Substitutions in a minibinder against an acyl-CoA thioesterase

The starting design is a 69-residue minibinder that lays its first strand along a strand of its target, an acyl-CoA thioesterase from Planctomycetota, and rests its helices on the adjoining surface. All structures and binding changes described here are computational predictions, not observations.

Target sequence: MRRPPQGRYLEHRTHVRVRFQEVDSLQVVWHGHYLSYFEDVRVALGRRYGLRYDDIRNAGLRAPVVHLSCDFLAPARFDDELELRARLFEREEAKIEFHYEVFNVGTAALLATGRTVQVFTDERDELLLTLPPFMCAFYERWRDTMQGSHG

Starting design: RPLATMVIDFDDDFDSLTLYLRQGDEVRAKRYKVEPADGESPSALVKNPDRLGDFLATRPGARDFLLAR

Predicted structure:
Amino acid sequence: MRRPPQGRYLEHRTHVRVRFQEVDSLQVVWHGHYLSYFEDVRVALGRRYGLRYDDIRNAGLRAPVVHLSCDFLAPARFDDELELRARLFEREEAKIEFHYEVFNVGTAALLATGRTVQVFTDERDELLLTLPPFMCAFYERWRDTMQGSHG
Amino acid sequence: RPLATMVIDFDDDFDSLTLYLRQGDEVRAKRYKVEPADGESPSALVKNPDRLGDFLATRPGARDFLLAR
């Protein structure tokens, strides 16, 4: 059972329409395709706030995904319009934590929730144990934009 | 209550991942080795997290495993 997320966060939303190639023979989106939905909205959030793969790489860092989870609450079907929401939570640990929600636009139903965790390594794949200065500066830049409260 | 829960964890060396699916009382798990492409370092997939979905879509049996409800 997953605890509700706590803390300050940046948010981004995007929309997709479920395509035929994303569904199984029952016209339901196969569970693994939610990884692509999460990836799409995570990348869009990163583009909006300056946390693209290239921004991280140019700071001398790598940020591999080490954990992903997804709770499936209701199916998404062919030709549904989905709203994808990503929230990037500020954390003091040396990680990047995203939470996701997938909504059906037509019915307003919550279809799935998700979470990804990335860690930081240097270019030699050595794990960093403290929050990099790049991330400290990133959080400071967006402090006034963040929602939620420090818990 | 979720109908199903999927979890993906990478090992400490970033050279394998474990895919878990919980549905009701059943938990299923499958492990995949993450092999670098020719000319790339080990764990290149993990270093570029935008490719995880594409990787899993091409693994033998991954699509069928992930169709559980």
């Amino acid at each position: 059972m997953r605890r509700p997320p706590q803390g300050r966060y940046l948010e981004h939303r995007t929309h997709v329409r479920v395509r035929f190639q994303e569904v199984d023979s029952l016209q339901v989106v196969w569970h693994g395709h939610y990884l692509s939905y999460f990836e799409d909205v995570r990348v869009a959030l990163g583009r909006r706030y300056g946390l693209r793969y290239d921004d991280i790489r140019n700071a001398g860092l790598r940020a591999p995904v080490v954990h992903l989870s997804c709770d499936f609450l209701a199916p998404a079907r062919f030709d549904d319009e989905l709203e994808l929401r990503a929230r990037l939570f500020e954390r003091e640990e040396a990680k990047i934590e995203f939470h996701y929600e997938v909504f059906n636009v037509g019915t307003a139903a919550l279809l799935a929730t998700g979470r990804t965790v990335q860690v930081f390594t240097d270019e030699r794949d050595e794990l960093l144990l403290t929050l990099p200065p790049f991330m400290c500066a990133f959080y400071e830049r967006w402090r006034d934009t963040m929602q939620g409260s420090h818990g | 209550r979720p109908l199903a829960t999927m979890v993906i964890d990478f090992d400490d060396d970033f050279d394998s991942l474990t895919l878990y699916l919980r549905q009701g009382d059943e938990v299923r798990a499958k492990r995949y080795k993450v092999e670098p492409a020719d000319g790339e370092s080990p764990s290149a997939l993990v270093k570029n997290p935008d490719r995880l979905g594409d990787f899993l879509a091409t693994r033998p049996g991954a699509r069928d495993f992930l169709l559980a409800r």

Binder Leu3, Ala4, Met6, Ile8 and Phe10 form backbone hydrogen bonds along the target strand from Val66 to Phe72. The binder's first helix meets target Pro64, its second lies by target Leu35 and Glu39, and its third covers target Trp30. Each mutant is made from, and compared with, the best design so far, called the baseline.

1. The mutant T5A, F10L, R63V, L66Y, evaluated against the target, shows a large predicted loss in affinity. In the baseline, binder Thr5 hydrogen-bonds to target Asp71, binder Phe10 lies against target Val66, and binder Arg63 and Leu66 cover target Trp30. The mutant cannot be placed reliably on the target, and no single substitution can be blamed.

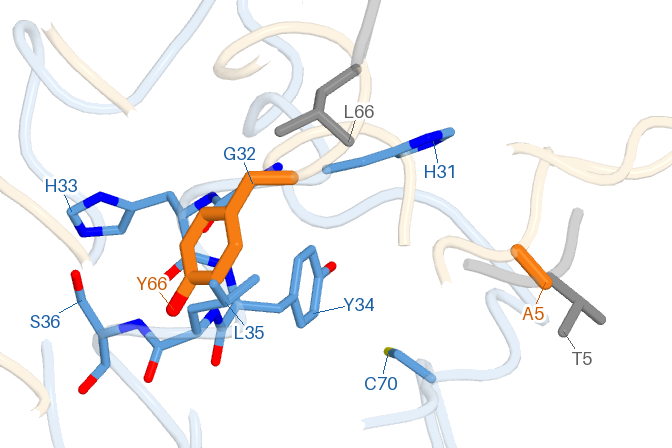
L66Y and T5A, overlaid on the earlier pose, with target His31 to Ser36 and Cys70; in all close-ups, old side chains are gray, new ones orange and target residues blue. These views use one predicted model apiece and draw its polar contacts as dashes; the discussion ignores those that don't recur across predictions.

2. Carrying K47Q, the binder is predicted to bind better than the baseline. Lys47, in its first helix, only grazes target Tyr53, whereas glutamine settles against target Tyr53, Arg62 and Pro64. Binder Ser43 also gains a hydrogen bond to target Asp125. A neutral amide is probably easier to seat beside an arginine than another positive charge. K47Q enters the baseline.

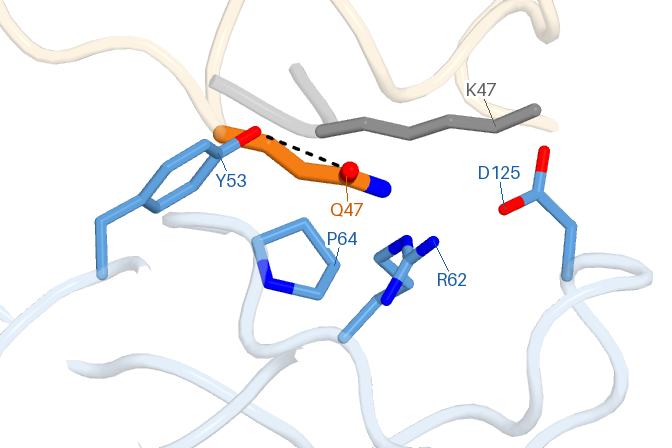
K47Q with target Tyr53, Arg62, Pro64 and Asp125.

3. Mutant L66V behaves in the model as a compromised binder. Leu66, in the third helix, rests on target Trp30, while valine merely brushes target Asp24 and His31. New backbone hydrogen bonds from binder Phe65 do not compensate. Valine is probably too short to cover the tryptophan ring, and leucine is kept.

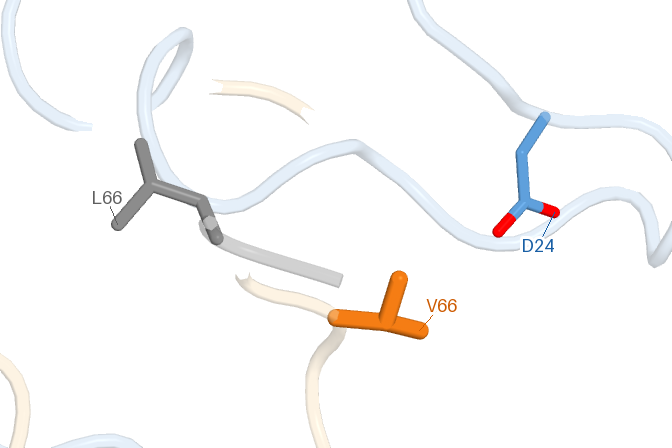
L66V with target Asp24, the old binder overlaid on the new pose.

4. If we introduce P49D, we see looser predicted binding. Pro49, in the binder's second helix, touches target Glu39 and Val43, but aspartate finds no lasting partner. The pose shifts, and binder Gln47 leaves target Arg62 and Pro64. Repulsion from target Glu39 is a plausible cause, and the substitution is dropped.

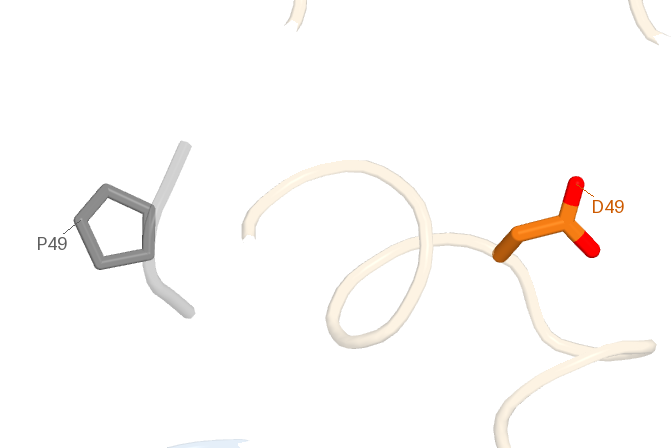
P49D, the old binder overlaid on the new pose, with no target residue near enough to draw.

5. Introducing A4F, T5D, I8T and F14H brings a steep decline in predicted binding. The mutant has no dependable pose and is discarded. It may suffer from placing an acid at binder position 5, beside target Asp71, or from making binder Ile8 and Phe14 more polar where they meet target Leu68 and Pro64, respectively. These effects cannot be separated.

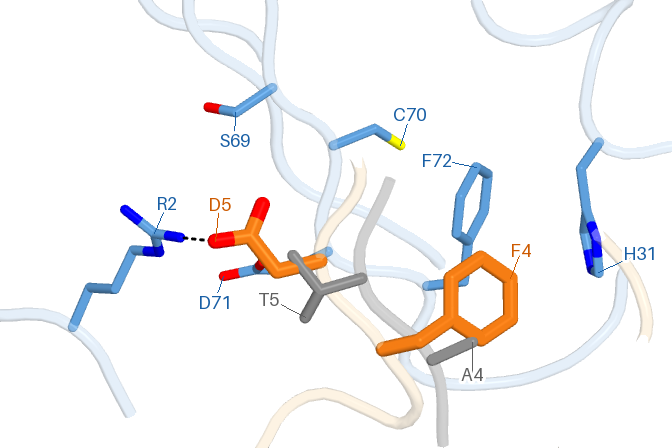
A4F and T5D with target Arg2, His31 and Ser69 to Phe72.

6. The mutant T5N, V7I, L52V, R63L shows a computed loss in affinity. Binder Asn5 keeps the hydrogen bond to target Asp71, and position 7 stays peripheral. However, binder Val52 scarcely reaches target Leu35, and binder Leu63 touches target Trp30 without the backbone hydrogen bond that Arg63 makes. Either change could contribute, and the baseline stands.

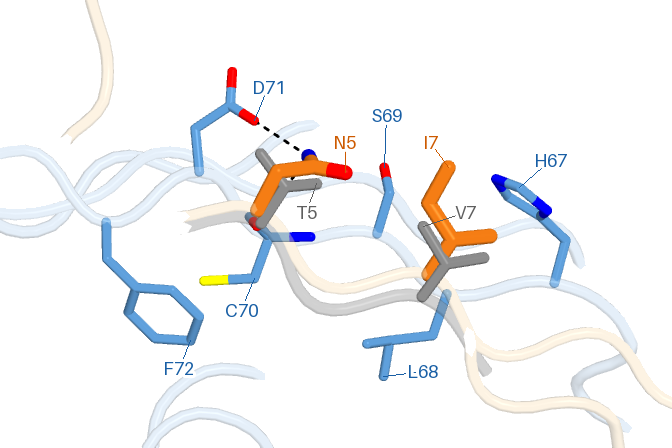
T5N and V7I with target His67 to Phe72.

7. With P49L, the binder is expected to bind better than the baseline. Where proline touches target Glu39 and Val43, leucine reaches in among target Leu35, Phe38, Glu39, Arg42 and Leu68. It also has the backbone NH that proline lacks, and its backbone now hydrogen-bonds to target Glu39. Filling this partly hydrophobic pocket probably explains the gain, and P49L is carried forward.

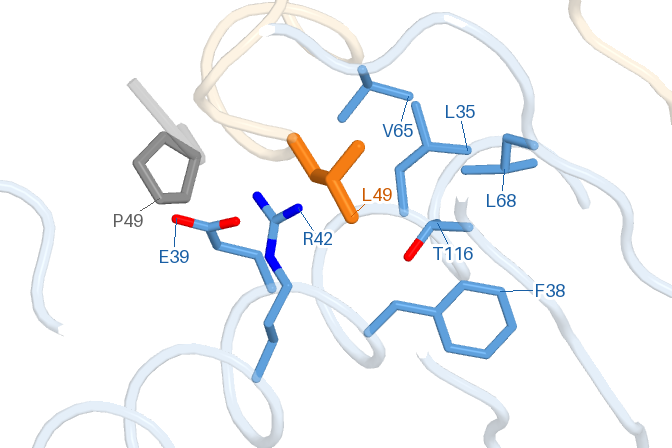
P49L with target Leu35, Phe38, Glu39, Arg42 and Leu68, the old binder overlaid on the new pose.

8. Mutant I8S is modelled as a severely compromised binder. Serine preserves the strand pairing with target Leu68 and adds a hydrogen bond to its backbone. Contact with target Leu35 disappears, however, and binder Leu49 parts from target Leu68. A small hydroxyl seems a poor replacement for nonpolar bulk between these leucines, so Ile8 stays.

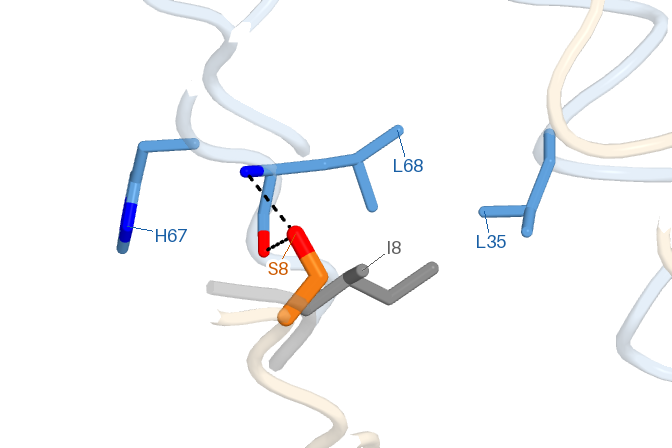
I8S with target Leu35, His67 and Leu68.

9. If we introduce L3Y, N48D, D50K and G53D, predicted binding holds steady. Binder Tyr3 adds a hydrogen bond to target His31, binder Lys50 turns a repulsion with target Asp40 into a salt bridge, and binder Asp53 bonds to target His33 and Ser36. Against this, binder Asp48 replaces a hydrogen bond to target Glu39 with a like-charge approach. The effects may cancel, and none of the substitutions is kept.

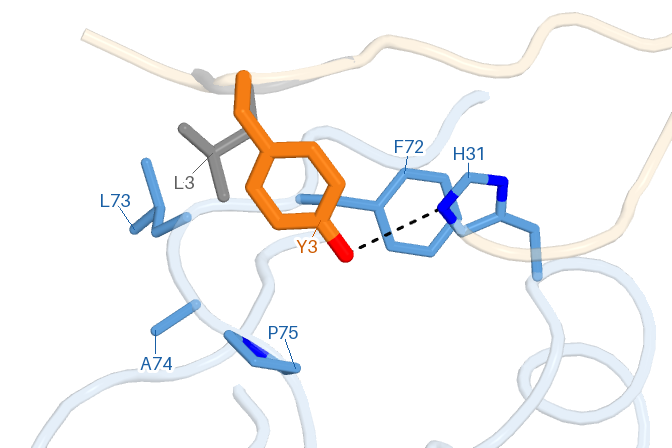
L3Y with target His31 and Phe72 to Pro75.

10. Introduce P2H, M6V, L21F and S41N, and the result is a sharp decline in computed binding. Binder His2 adds contact with target Leu73, binder Val6 keeps the strand pairing, and position 21 still just skims target His31. Binder Ser41 and Ser43 both hydrogen-bond to target Arg62 in the baseline, and both bonds vanish in the mutant. This may contribute, though the contacts hardly explain so large a fall. The set is rejected.

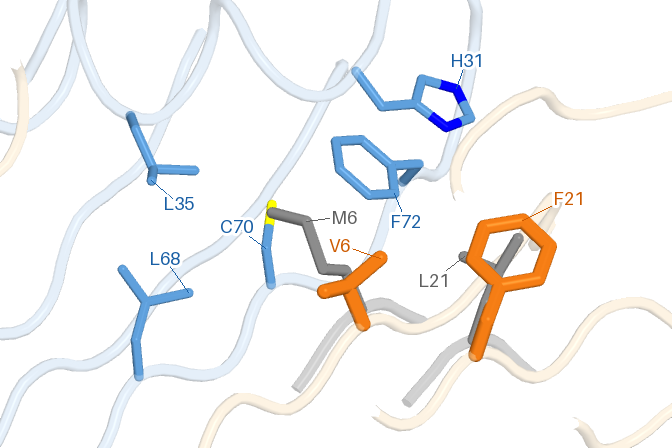
M6V and L21F with target His31, Leu35, Leu68, Cys70 and Phe72.

11. The mutant L21F, L52I, G53S, D54R, evaluated against the target, shows a predicted gain in affinity. Binder Phe21, in the second strand, now presses against target His31. In the second helix, Ile52 maintains contact with target Leu35, and Ser53 adds a hydrogen bond to the backbone of target Gly32, which glycine does not make. Binder position 54 has no lasting partner before or after. Credit cannot be assigned singly, particularly as L21F also occurs in mutant 10. All four substitutions enter the baseline.

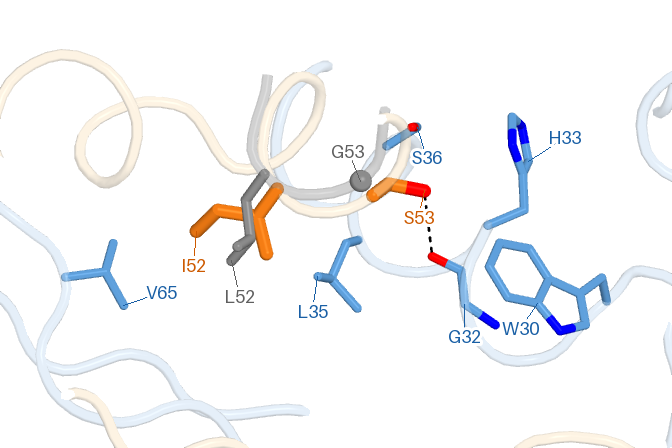
G53S and L52I with target Trp30, Gly32, His33, Leu35, Ser36 and Val65.

12. Carrying L66M, the binder is predicted to bind like the baseline. Methionine retains leucine's contact with target Trp30 and its backbone hydrogen bond to target His31. Together with L66V, this suggests that the position needs a nonpolar side chain of sufficient reach. Leucine is retained.

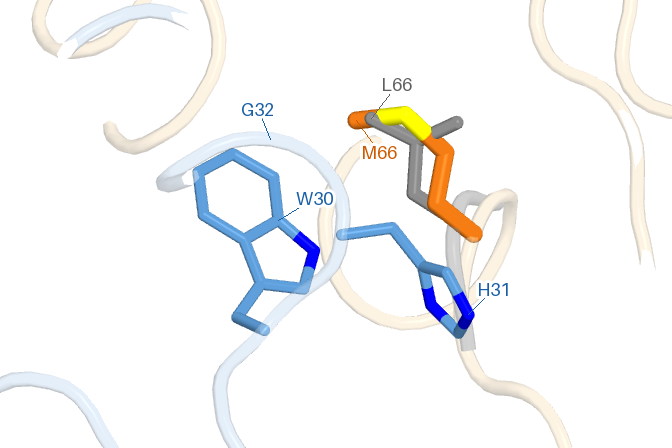
L66M with target Trp30, His31 and Gly32.

13. The mutant F14D, N48D, L49S, L66P behaves in the model as a badly compromised binder. Binder Asp14 abandons the patch at target Pro64, Val119 and Thr121, binder Pro66 leaves target Trp30, and binder Asp48 sits near the like charge of target Glu39. Binder Ser49 hydrogen-bonds around the pocket but no longer reaches target Phe38. The combined loss of hydrophobic contact is the likely cause, and the mutant is set aside.

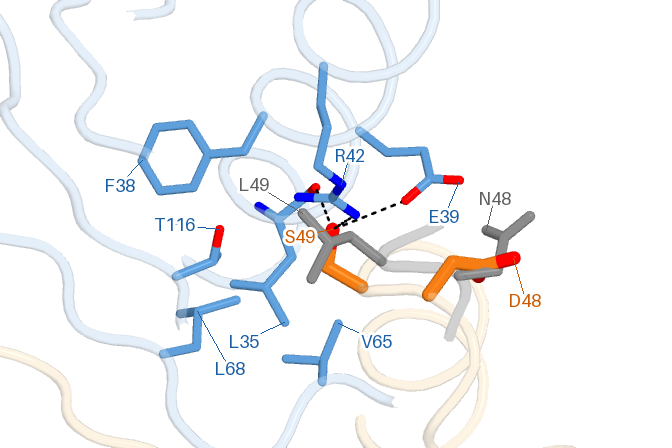
L49S and N48D with target Leu35, Phe38, Glu39, Arg42, Val65, Leu68 and Thr116.

14. If we introduce K30E, computed binding stays level. Neither lysine nor glutamate at this position in the binder's third strand engages the target consistently, which is probably why the charge reversal is tolerated. It is not adopted.

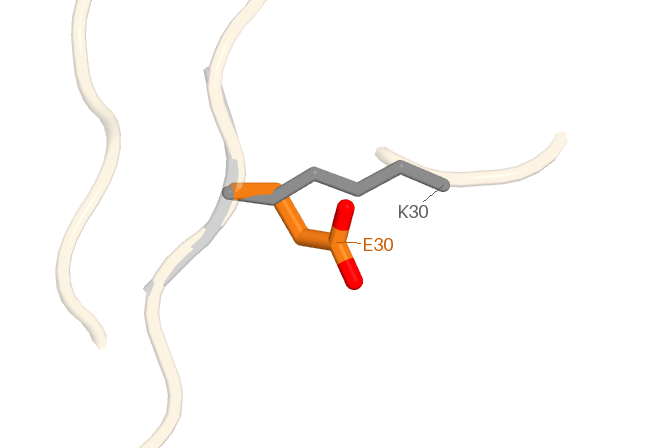
K30E, with no target residue near enough to draw.

15. Introducing K33E gives no appreciable shift in predicted binding. This third-strand position likewise lacks a lasting partner with either residue. Binder Ser43 and Gln47 lose contacts with target Arg62 and Ala63, respectively, at no evident cost. The baseline is unchanged.

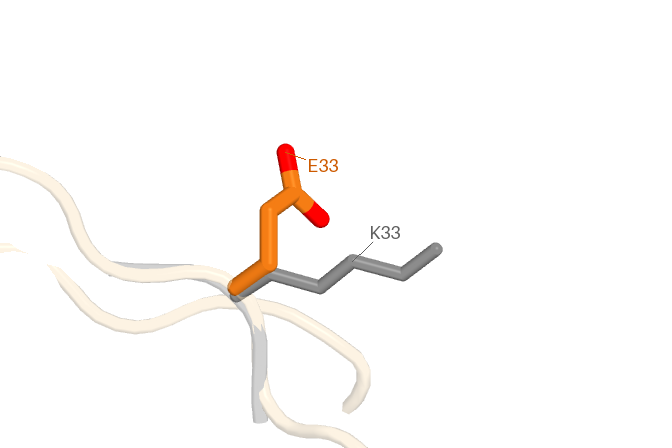
K33E, shown without target residues because none lies close by.

16. The mutant L3M, I8V, S43V, S53V shows essentially no change in predicted affinity. Binder Met3 and Val8 reproduce the contacts of their predecessors. Binder Val43 trades hydrogen bonds to target Arg62 and Asp125 for close contact, and binder Val53 gives up its bond to target Gly32 while nestling against target Trp30 and Leu35. Packing may offset the lost hydrogen bonds. The set is not carried forward.

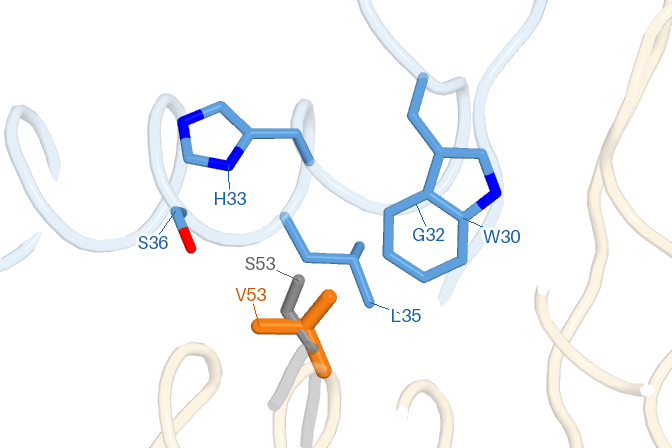
S53V with target Trp30, Gly32, His33, Leu35 and Ser36.

17. With L49Q, the binder is expected to bind far worse than the baseline. Leucine occupies the pocket lined by target Leu35, Phe38, Glu39, Arg42 and Thr116, whereas the glutamine mutant has no trustworthy pose. Because the two residues are similar in size, the likely problem is burying a polar amide. Leu49 stays.

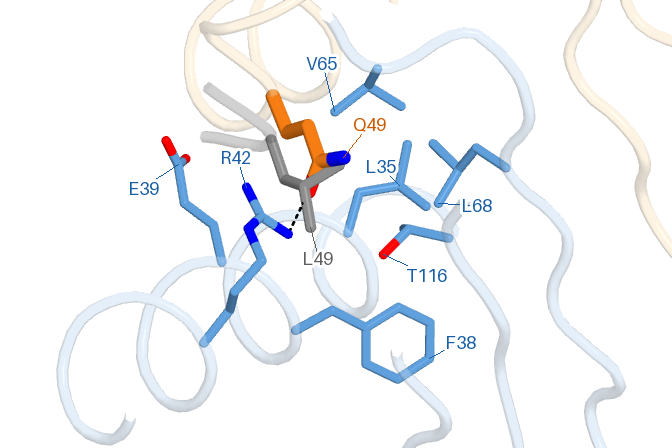
L49Q with target Leu35, Phe38, Glu39, Arg42, Val65, Leu68 and Thr116.

The best design is therefore mutant 11, which differs from the start by L21F, K47Q, P49L, L52I, G53S and D54R. Its interface is modelled with confidence, and it is predicted to bind far better than the starting design.

Final design: RPLATMVIDFDDDFDSLTLYFRQGDEVRAKRYKVEPADGESPSALVQNLDRISRFLATRPGARDFLLAR

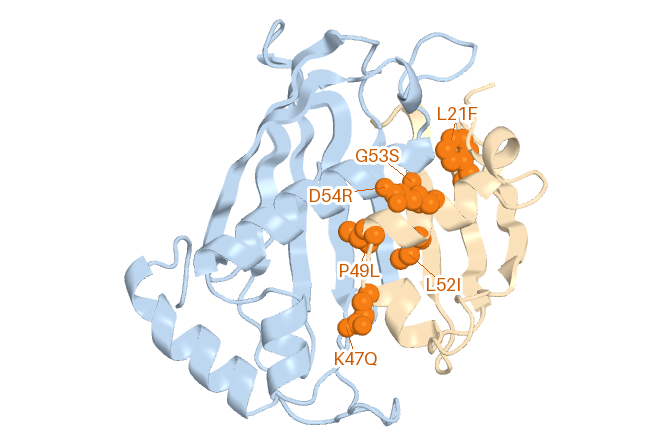
The whole final complex, with the target pale blue, the binder pale orange and the side chains that differ from the start as orange spheres.

Against this target, the predictions favor a binder strand paired with target Val66 to Phe72 and supported by hydrophobic side chains. The clearest requirements are leucine at binder position 49, in the pocket by target Leu35 and Phe38; a nonpolar residue at position 8, against target Leu68; and leucine or methionine at position 66, over target Trp30. At binder position 47, beside target Arg62 and Pro64, glutamine is preferred to lysine. Binder Phe10 and Phe14 also appear worth keeping, and Phe21, Ile52 and Ser53 belong to a favorable set, although none of these is tested alone.

The predictions disfavor polar residues at binder positions 8 and 49, a shortened side chain at 66 and, less certainly, added acids near target Glu39. Charge reversal at binder position 30 or 33 makes little difference. Extra hydrogen bonds do not appear to repay the loss of hydrophobic contact at the main anchors.